# Matching an Acidic, Methionine-Lined Surface: A Minibinder Against a DUF2442 Domain

The target is a DUF2442 domain-containing protein from Eggerthellaceae.

Target sequence: MWYPVLDEERGMVMNKSQPDLVEVVAEGGCLLLLEFETGELRRLDVSSFLKRGGAYERLRDDEYLKLVRIIDGGMALGWPDGQEVYPEALFAMSERVR

Starting binder sequence: GVELTIKLIEGVYVIYVRDEEGNAVYPRLDEEQFERLYAHLKAGRFEEARAALREYSRHPDDPERPLPSEEAMRQLPELVEAFLAQ

Predicted starting complex, target first:
């Protein structure tokens, strides 16, 4: 059974199998600490994204990594030059901290 | 089941569709694009609907990534109608 969850940005989640992000903290070294709306904390390592080259190489710079923000109402992460981490990676490629 | 998330944020429909095998698409659509997608879904034109989802999706690490299955696409009209009826 599922039920709609109203989003503060005028949306409805029809299948709530993946919670929204509520906080992100860059820890350096391509590591991001993620807090989900459930209170769950996960650590995501974005070093594999450096292989994409181009703009993604900037994520190696700790001062740039710190500019990460939550986008799309909690579904994704983004940086000023357009780097993004999509929904499937946030949960599947991170590890639970607690 | 198929996972569908739709959010409307400042005039942009942000959509995430994932089938049971993990094939996913993450498009962002303006109103006209969303209406076109919905028209395809209502008419049962699922091949066209999948093409539209791929066109507007941004998966920079694998543009050849498999789309959600046709079975998943057939489940979407009901779910989208439920979203619109909220």
């Amino acid at each position: 059974m599922w039920y709609p969850v109203l989003d503060e940005e005028r949306g409805m989640v029809m299948n709530k199998s993946q919670p929204d992000l509520v906080e992100v903290v860059a820890e350096g070294g391509c590591l991001l600490l993620l807090e989900f709306e459930t209170g769950e904390l996960r650590r995501l390592d974005v070093s594999s994204f450096l292989k994409r080259g181009g703009a993604y190489e900037r994520l190696r710079d700790d001062e740039y990594l710190k500019l990460v923000r939550i986008i799309d109402g909690g579904m994704a992460l983004g940086w000023p030059d357009g780097q993004e981490v999509y929904p499937e990676a946030l949960f599947a490629m991170s590890e639970r901290v607690r | 089941g198929v996972e569908l998330t739709i959010k409307l944020i400042e005039g942009v429909y942000v959509i995430y569709v994932r089938d049971e095998e993990g094939n996913a698409v993450y498009p962002r659509l303006d109103e006209e694009q969303f209406e076109r997608l919905y028209a395809h879904l209502k008419a049962g034109r699922f091949e066209e609907a999948r093409a539209a989802l791929r066109e507007y999706s941004r998966h920079p690490d694998d543009p050849e990534r498999p789309l959600p299955s046709e079975e998943a696409m057939r489940q979407l009209p009901e779910l989208v109608e439920a979203f619109l009826a909220q």

Every structure and every outcome below is computed: binding was judged from modelled complexes and how well their interfaces scored, not measured in a laboratory.

## The loop around positions 58 and 61

Step 1 is R58N. In the starting design, the first baseline, binder R58 sits in a loop. It forms a salt bridge with target E84, packs against target Y86 and makes a hydrogen bond to Y86 through its own backbone. The variant is predicted to bind about as tightly as the baseline, which stays as it was. N58 keeps only the backbone hydrogen bond to Y86. Asparagine carries no charge, so the salt bridge is gone, and its loss seems to cost little here.

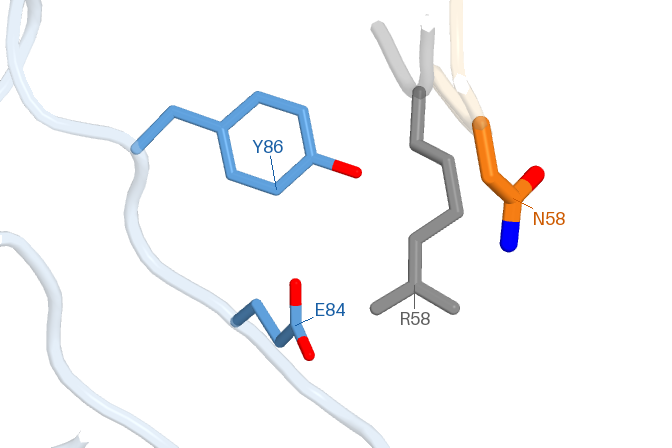
Close-up of R58N with target residues E84 and Y86; the old side chain is gray, the new one orange and the target's residues blue. Only one of the repeated predictions is pictured each time, with dashes for its possible hydrogen bonds; the discussion ignores those that don't recur across predictions.

Step 2 is D61G, in the same loop. Binder D61 packs against target R52 and pairs with it in a salt bridge, acid against base. Removing the side chain leaves predicted binding essentially unchanged, and the baseline keeps D61. G61 has no steady contact with the target. The likely reading is that this single salt bridge adds little to the modelled interface.

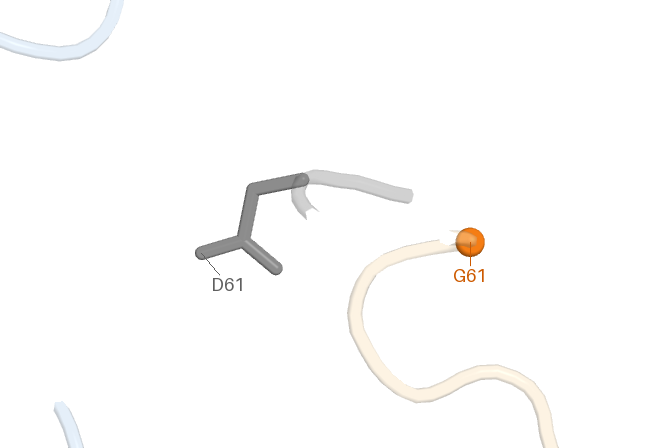
Close-up of D61G, with the old binder laid onto the new pose and no target residue near enough to be drawn.

## The first strand

Step 3 makes two neighboring changes, E3K and L4F. Binder E3 hydrogen-bonds to and packs on target S17, while L4 pairs backbone to backbone with target M14. Together the changes give no real difference in predicted binding, so neither is adopted. K3 still packs on S17 but loses the hydrogen bond. F4 now packs on M14, though the backbone pairing is no longer seen, and P60 of the binder loses its contact with target Y86. Gains and losses may simply offset each other, and the pair cannot say what either change does alone.

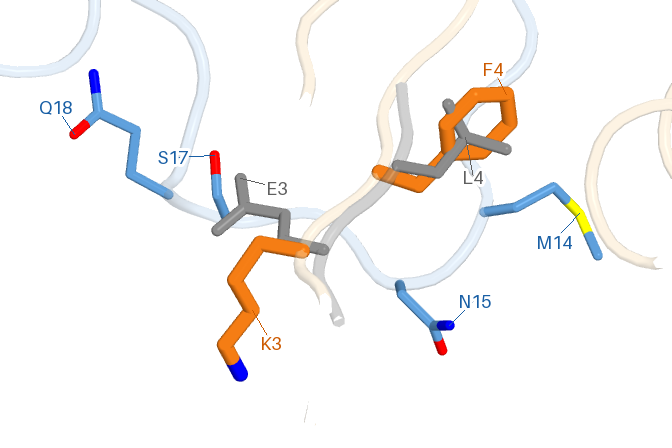
Close-up of E3K and L4F with target residues M14, N15, S17 and Q18.

Step 4 is K7H, further along the strand. Binder K7 makes a salt bridge with target D20, a hydrogen bond to the backbone of target G73, and a packing contact with target M75. The variant is predicted to bind more weakly, and K7 stays in the baseline. H7 packs on target G11 and M75 but has neither of the polar contacts. Histidine is shorter than lysine and mostly uncharged at neutral pH, which probably makes it a poorer partner for the acidic D20.

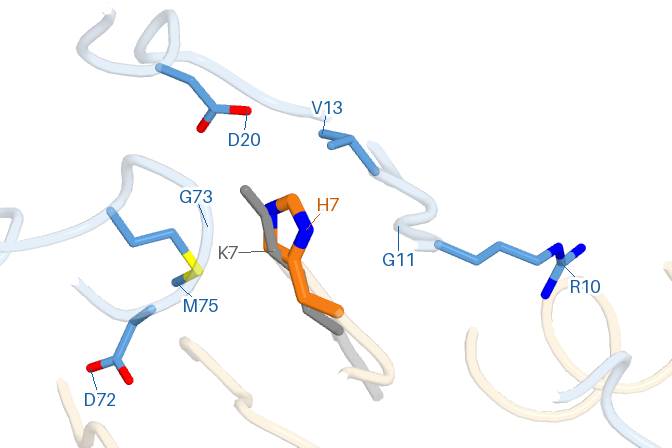
Close-up of K7H with target residues R10, G11, V13, D20, D72, G73 and M75.

## Position 26 and the third helix

Step 5 is Y26W. Binder Y26 lies in a loop, hydrogen-bonded to target D72 and packed among target D72, M75, A76, Y86 and P87. With tryptophan there, the design is predicted to bind more tightly, and W26 is carried forward in a new baseline. W26 keeps the hydrogen bond to D72 and packs on target I71, A76, E84, Y86 and P87. Elsewhere, binder L4, H59 and F83 gain packing on target M14, E88 and R10, while R58 loses its backbone hydrogen bond to Y86. A plausible reason is size: tryptophan offers a larger aromatic surface to this largely nonpolar patch.

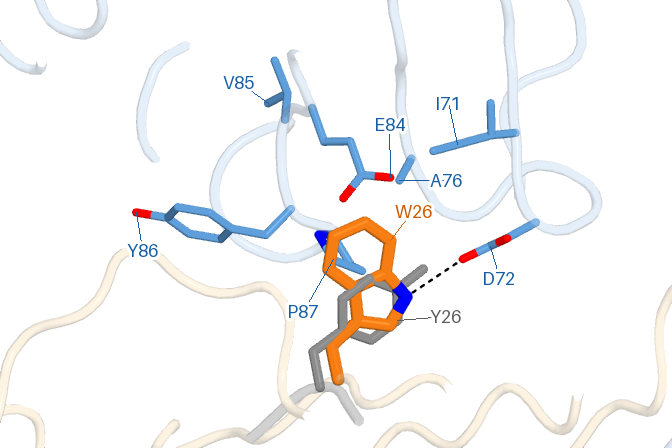
Close-up of Y26W with target residues I71, D72, A76, E84, V85, Y86 and P87.

Step 6 is L79F. Binder L79, on the third helix, packs on target M12. The variant is predicted to bind more weakly than the baseline, which keeps L79. F79 makes only slight contact with target M14. Other binder residues lose contacts too: T5 its packing on M75, L8 its backbone pairing with R10, and R58 a salt bridge with D72. W26 does gain packing on D72. The bulkier ring may fit poorly in this version of the interface.

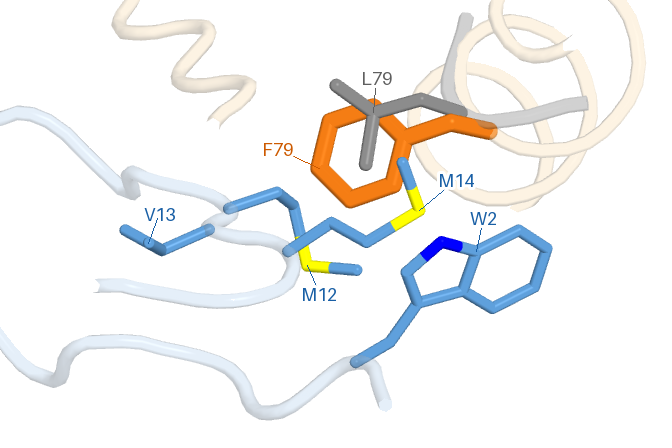
Close-up of L79F with target residues W2, M12, V13 and M14.

Step 7 combines W26Y with E78R. Binder W26 has the contacts described in step 5, and E78, on the third helix, has no steady contact with the target. The double variant is predicted to bind more weakly, so W26 and E78 both remain. Y26 returns to packing on target D72, M75, A76, Y86 and P87, with its hydrogen bond to D72, but no longer reaches I71 or E84. R78 makes no steady contact either, while binder Y16 loses a hydrogen bond to target E88 and H59 its packing there. The smaller ring at 26 is a likely contributor, given step 5, though E78R is not tested separately.

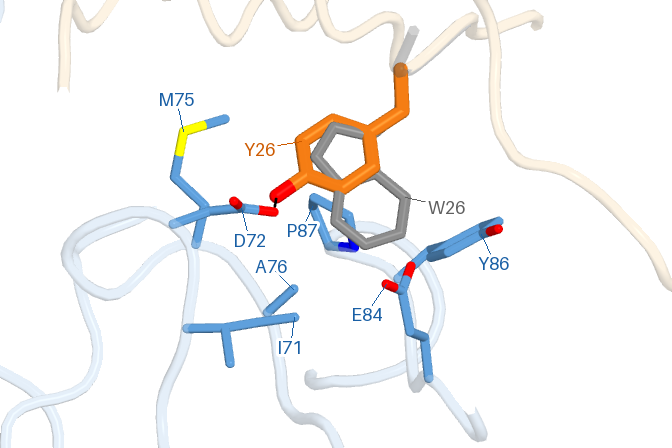
Close-up of W26Y with target residues I71, D72, M75, A76, E84, Y86 and P87.

## Positions 5 and 7 on the first strand

Step 8 pairs T5I with K7E. In the current baseline, binder T5 and K7 both pack on target M75. The outcome is a large drop: the variant is predicted to bind far more weakly, and both original residues stay. The model does not settle on a trustworthy placement, so no new contacts can be read. Glutamate reverses the charge at a position close to target D20, which may cause repulsion, but the share due to T5I remains open.

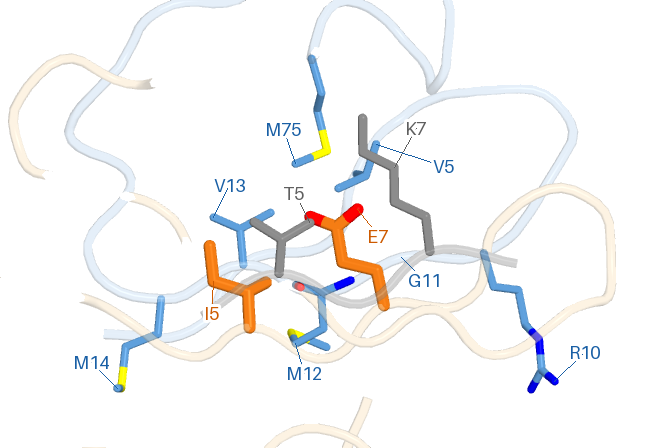
Close-up of T5I and K7E, laid onto the earlier design's pose, with target residues V5, R10, G11, M12, V13, M14 and M75.

Step 9 is K7N, a single change at the same position, where binder K7 packs on target M75. This variant too is predicted to bind far more weakly, and the baseline holds on to K7. Again the modelled placement is too uncertain for its contacts to be interpreted. Asparagine is shorter and uncharged, so it cannot supply the positive charge that lysine offers near the target's acids.

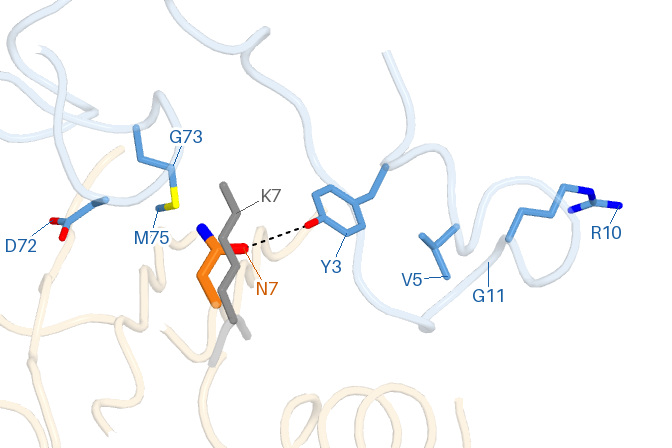
Close-up of K7N with target residues Y3, V5, R10, G11, D72, G73 and M75.

Step 10 is K7R, which starts from the same K7 packed on target M75. The arginine variant is predicted to bind more tightly, and R7 joins W26 in the new baseline. R7 forms a salt bridge with target D20, hydrogen-bonds to the backbone of target D72 and G73, and packs on target E8, G73 and M75. Binder L8 also gains backbone pairing and packing with E9, while I9 loses its packing there. One unfavorable feature appears, since R7 lies close to the like-charged target K16. Arginine keeps the positive charge and can form several hydrogen bonds at once, which probably outweighs that cost.

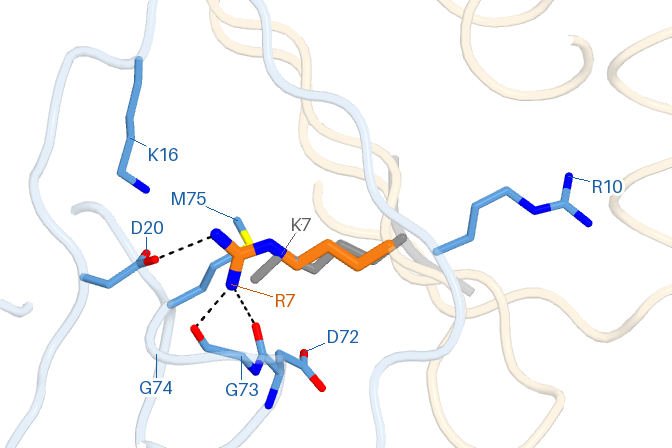
Close-up of K7R with target residues R10, K16, D20, D72, G73, G74 and M75.

## The neighboring strands and position 5

Step 11 is A24D. Binder A24, on the third strand, makes only marginal contact with target E88. Aspartate here is predicted to make binding far weaker, and A24 stays. D24 places a negative charge near the negative E88. Binder Y16 and H59 both lose their hydrogen bonds to E88, and W26 loses its packing on I71. Repulsion between the two acids is the likely cause.

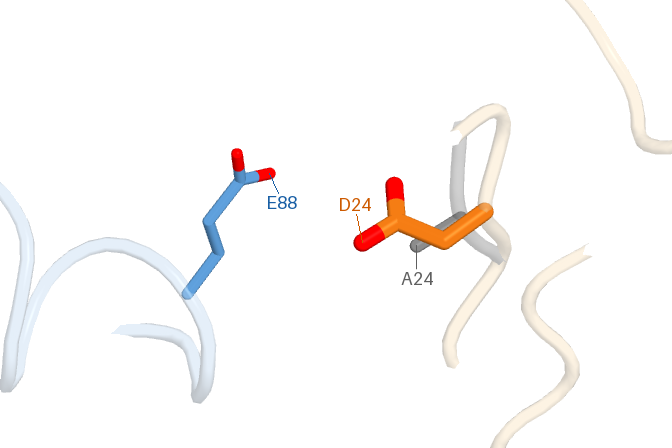
Close-up of A24D with target residue E88.

Step 12 is T5V. Binder T5, on the first strand, packs on target V13 and M75. The variant is predicted to bind far more weakly, so threonine is retained. V5 packs on target K16 and M75, and the whole binder shifts in its modelled pose. R7 loses its packing on E8, L8 its backbone pairing with E9, and H59 its hydrogen bond to E88. Valine is close to threonine in size but lacks the hydroxyl group. Since T5 shows no hydrogen bond to the target, the contacts do not explain why that matters so much.

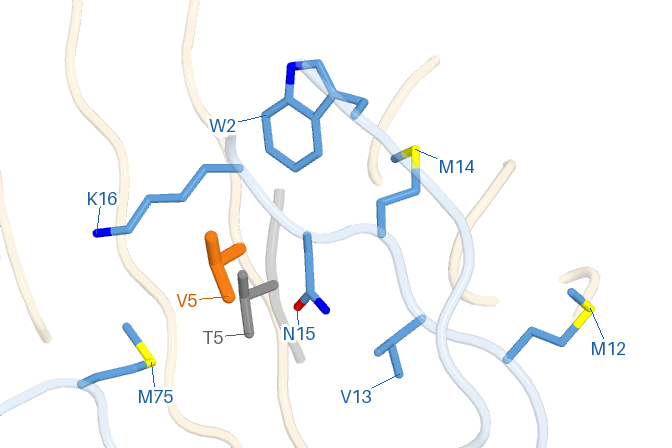
Close-up of T5V with target residues W2, M12, V13, M14, N15, K16 and M75.

Step 13 changes two residues on the second strand, V14L and Y16L. Binder V14 packs on target D72, and Y16 packs on target M75 and P87 while hydrogen-bonding to E88. The pair is predicted to bind far more weakly, and neither leucine is kept. No reliable placement emerges, so its contacts cannot be described. Leucine at 16 has neither an aromatic ring nor a hydroxyl group, a plausible part of the problem, but the two changes are not separated.

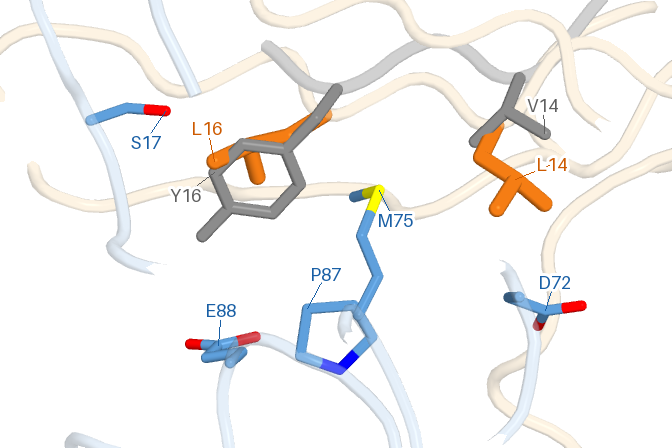
Close-up of V14L and Y16L with target residues S17, D72, M75, P87 and E88.

Step 14 is Y16W, at the position where binder Y16 packs on target M75 and P87 and hydrogen-bonds to E88. Predicted binding is level with the baseline, which keeps tyrosine. W16 preserves all of those contacts and adds packing on E88, while binder A82 loses its contact with target M12. Both side chains are aromatic and able to hydrogen-bond, which may be why they perform alike.

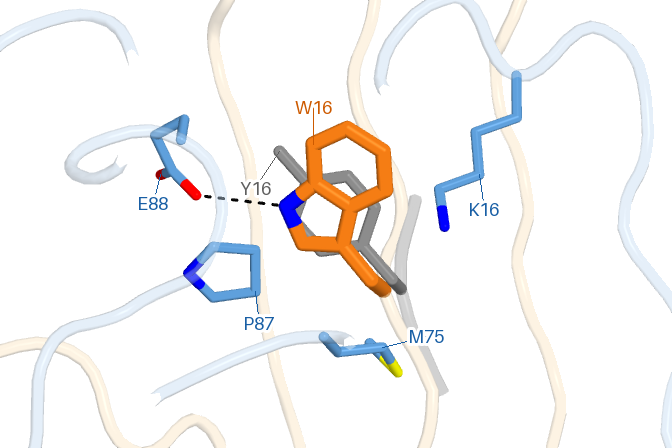
Close-up of Y16W with target residues K16, M75, P87 and E88.

## The third helix and the third strand

Step 15 combines A52V with L79F. Binder A52, on the second helix, has no steady contact with the target, and L79 packs on target M12 and M14. The double variant is predicted to bind more tightly, so V52 and F79 enter the baseline together. V52 still touches nothing on the target, whereas F79 packs on M12, V13 and M14. The larger nonpolar ring may explain some of the gain. Yet L79F alone looked unfavorable in step 6, in a baseline that still had K7, so the credit cannot be assigned to either change.

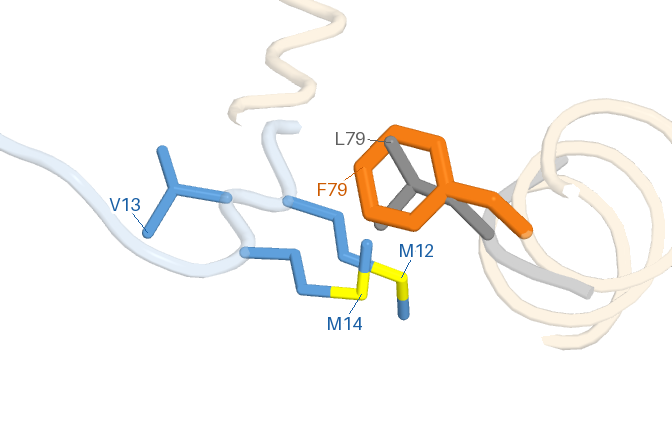
Close-up of L79F with target residues M12, V13 and M14.

Step 16 is A24S. Binder A24 barely reaches target E88. Serine leaves predicted binding about where it was, and alanine stays. S24 forms a hydrogen bond to E88. Serine is small and uncharged, so it avoids the acid-on-acid clash of step 11, but the added bond brings no clear predicted benefit.

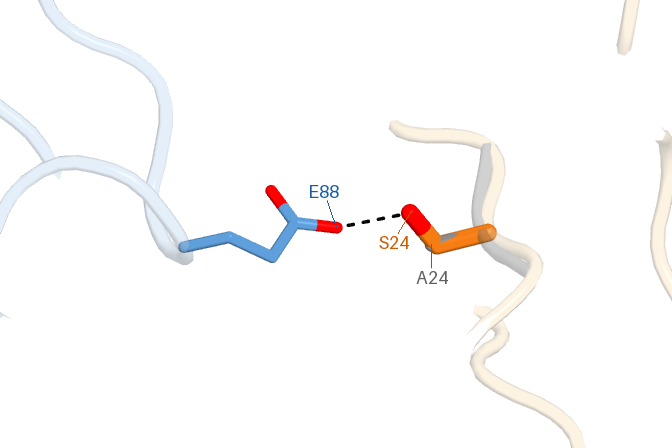
Close-up of A24S with target residue E88.

## The first strand with its neighbors

Step 17 combines L4I and V14S. Binder L4 pairs with target M14 through the backbone and packs on it, and V14 packs on target D72. The double variant is predicted to bind no differently to any clear degree, and the baseline is unchanged. I4 repeats the contacts of L4, while S14 adds a hydrogen bond to D72. Binder V2 gains packing on M14, and E78 and F79 gain packing on W2, but T5 loses V13 and L8 loses E9. These exchanges may roughly cancel.

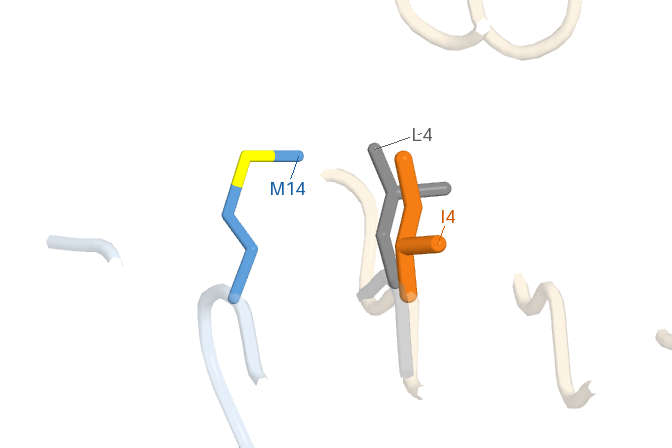
Close-up of L4I with target residue M14.

Step 18 combines L4F and W26Y. Binder L4 has the M14 contacts just described, and W26 packs on target I71, A76, E84, Y86 and P87 with a hydrogen bond to D72. The pair is predicted to bind more weakly, and both original residues stay. F4 keeps the M14 contacts. Y26 keeps the D72 hydrogen bond but gives up I71 and E84, packing on D72 and M75 instead. The smaller aromatic surface at 26 is the likelier cause, in line with step 5, although the changes are not isolated here.

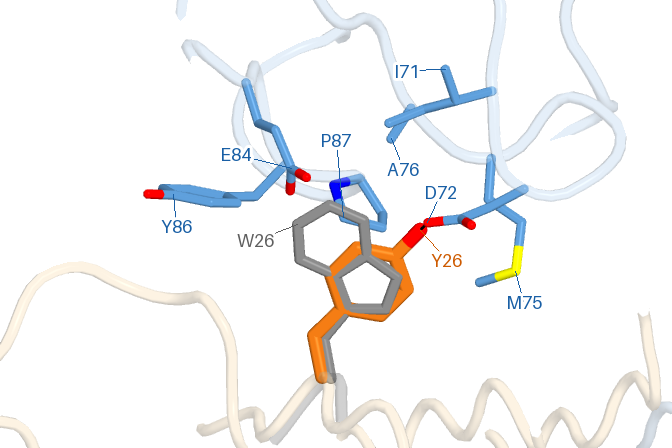
Close-up of W26Y with target residues I71, D72, M75, A76, E84, Y86 and P87.

## The finished design

The best design is the baseline left by step 15, the starting binder with K7R, Y26W, A52V and L79F. It is predicted to bind far more tightly than the start, and its modelled interface is a confident one.

Final binder sequence: GVELTIRLIEGVYVIYVRDEEGNAVWPRLDEEQFERLYAHLKAGRFEEARAVLREYSRHPDDPERPLPSEEAMRQLPEFVEAFLAQ

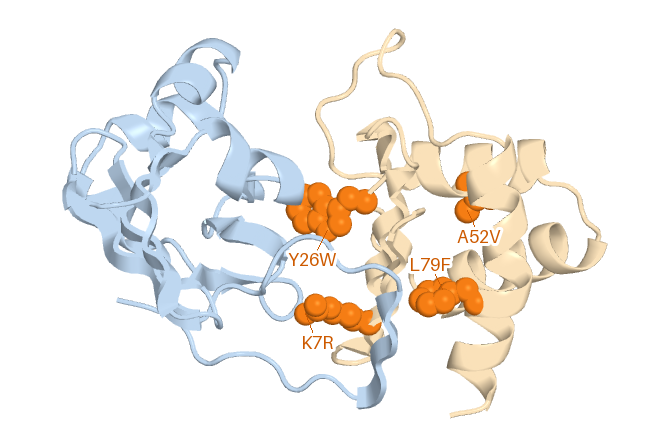
The whole final complex, with the target pale blue, the binder pale orange and the side chains that differ from the start shown as orange spheres.

## What this target wants from a binder

The predictions favor a binder that answers the target's acids with positive charge and its nonpolar patches with broad side chains. Position 7 shows the first need most clearly. It favors a long, positively charged residue near target D20, and arginine does better than lysine. Histidine and asparagine are both predicted to be worse, and glutamate fails in a pair with T5I.

Position 26 favors tryptophan, which spreads over target I71, A76, E84, Y86 and P87 while holding D72. Position 16 seems to want an aromatic residue that can also hydrogen-bond to E88: tyrosine and tryptophan are predicted to be equivalent, while leucine fails alongside V14L. Position 5 favors threonine, for reasons the contacts do not reveal. Position 24 should stay small and uncharged, because an acid there faces E88.

On the third helix, position 79 needs a nonpolar side chain against target M12 and M14. Phenylalanine is favored only together with V52 and in the later baseline, so it is a conditional choice. Positions 58 and 61 tolerate the loss of their salt bridges, at least in the starting design, and position 4 appears to accept several nonpolar residues.

The main things to avoid are negative charge beside E88, loss of positive charge at position 7, and a smaller ring at position 26.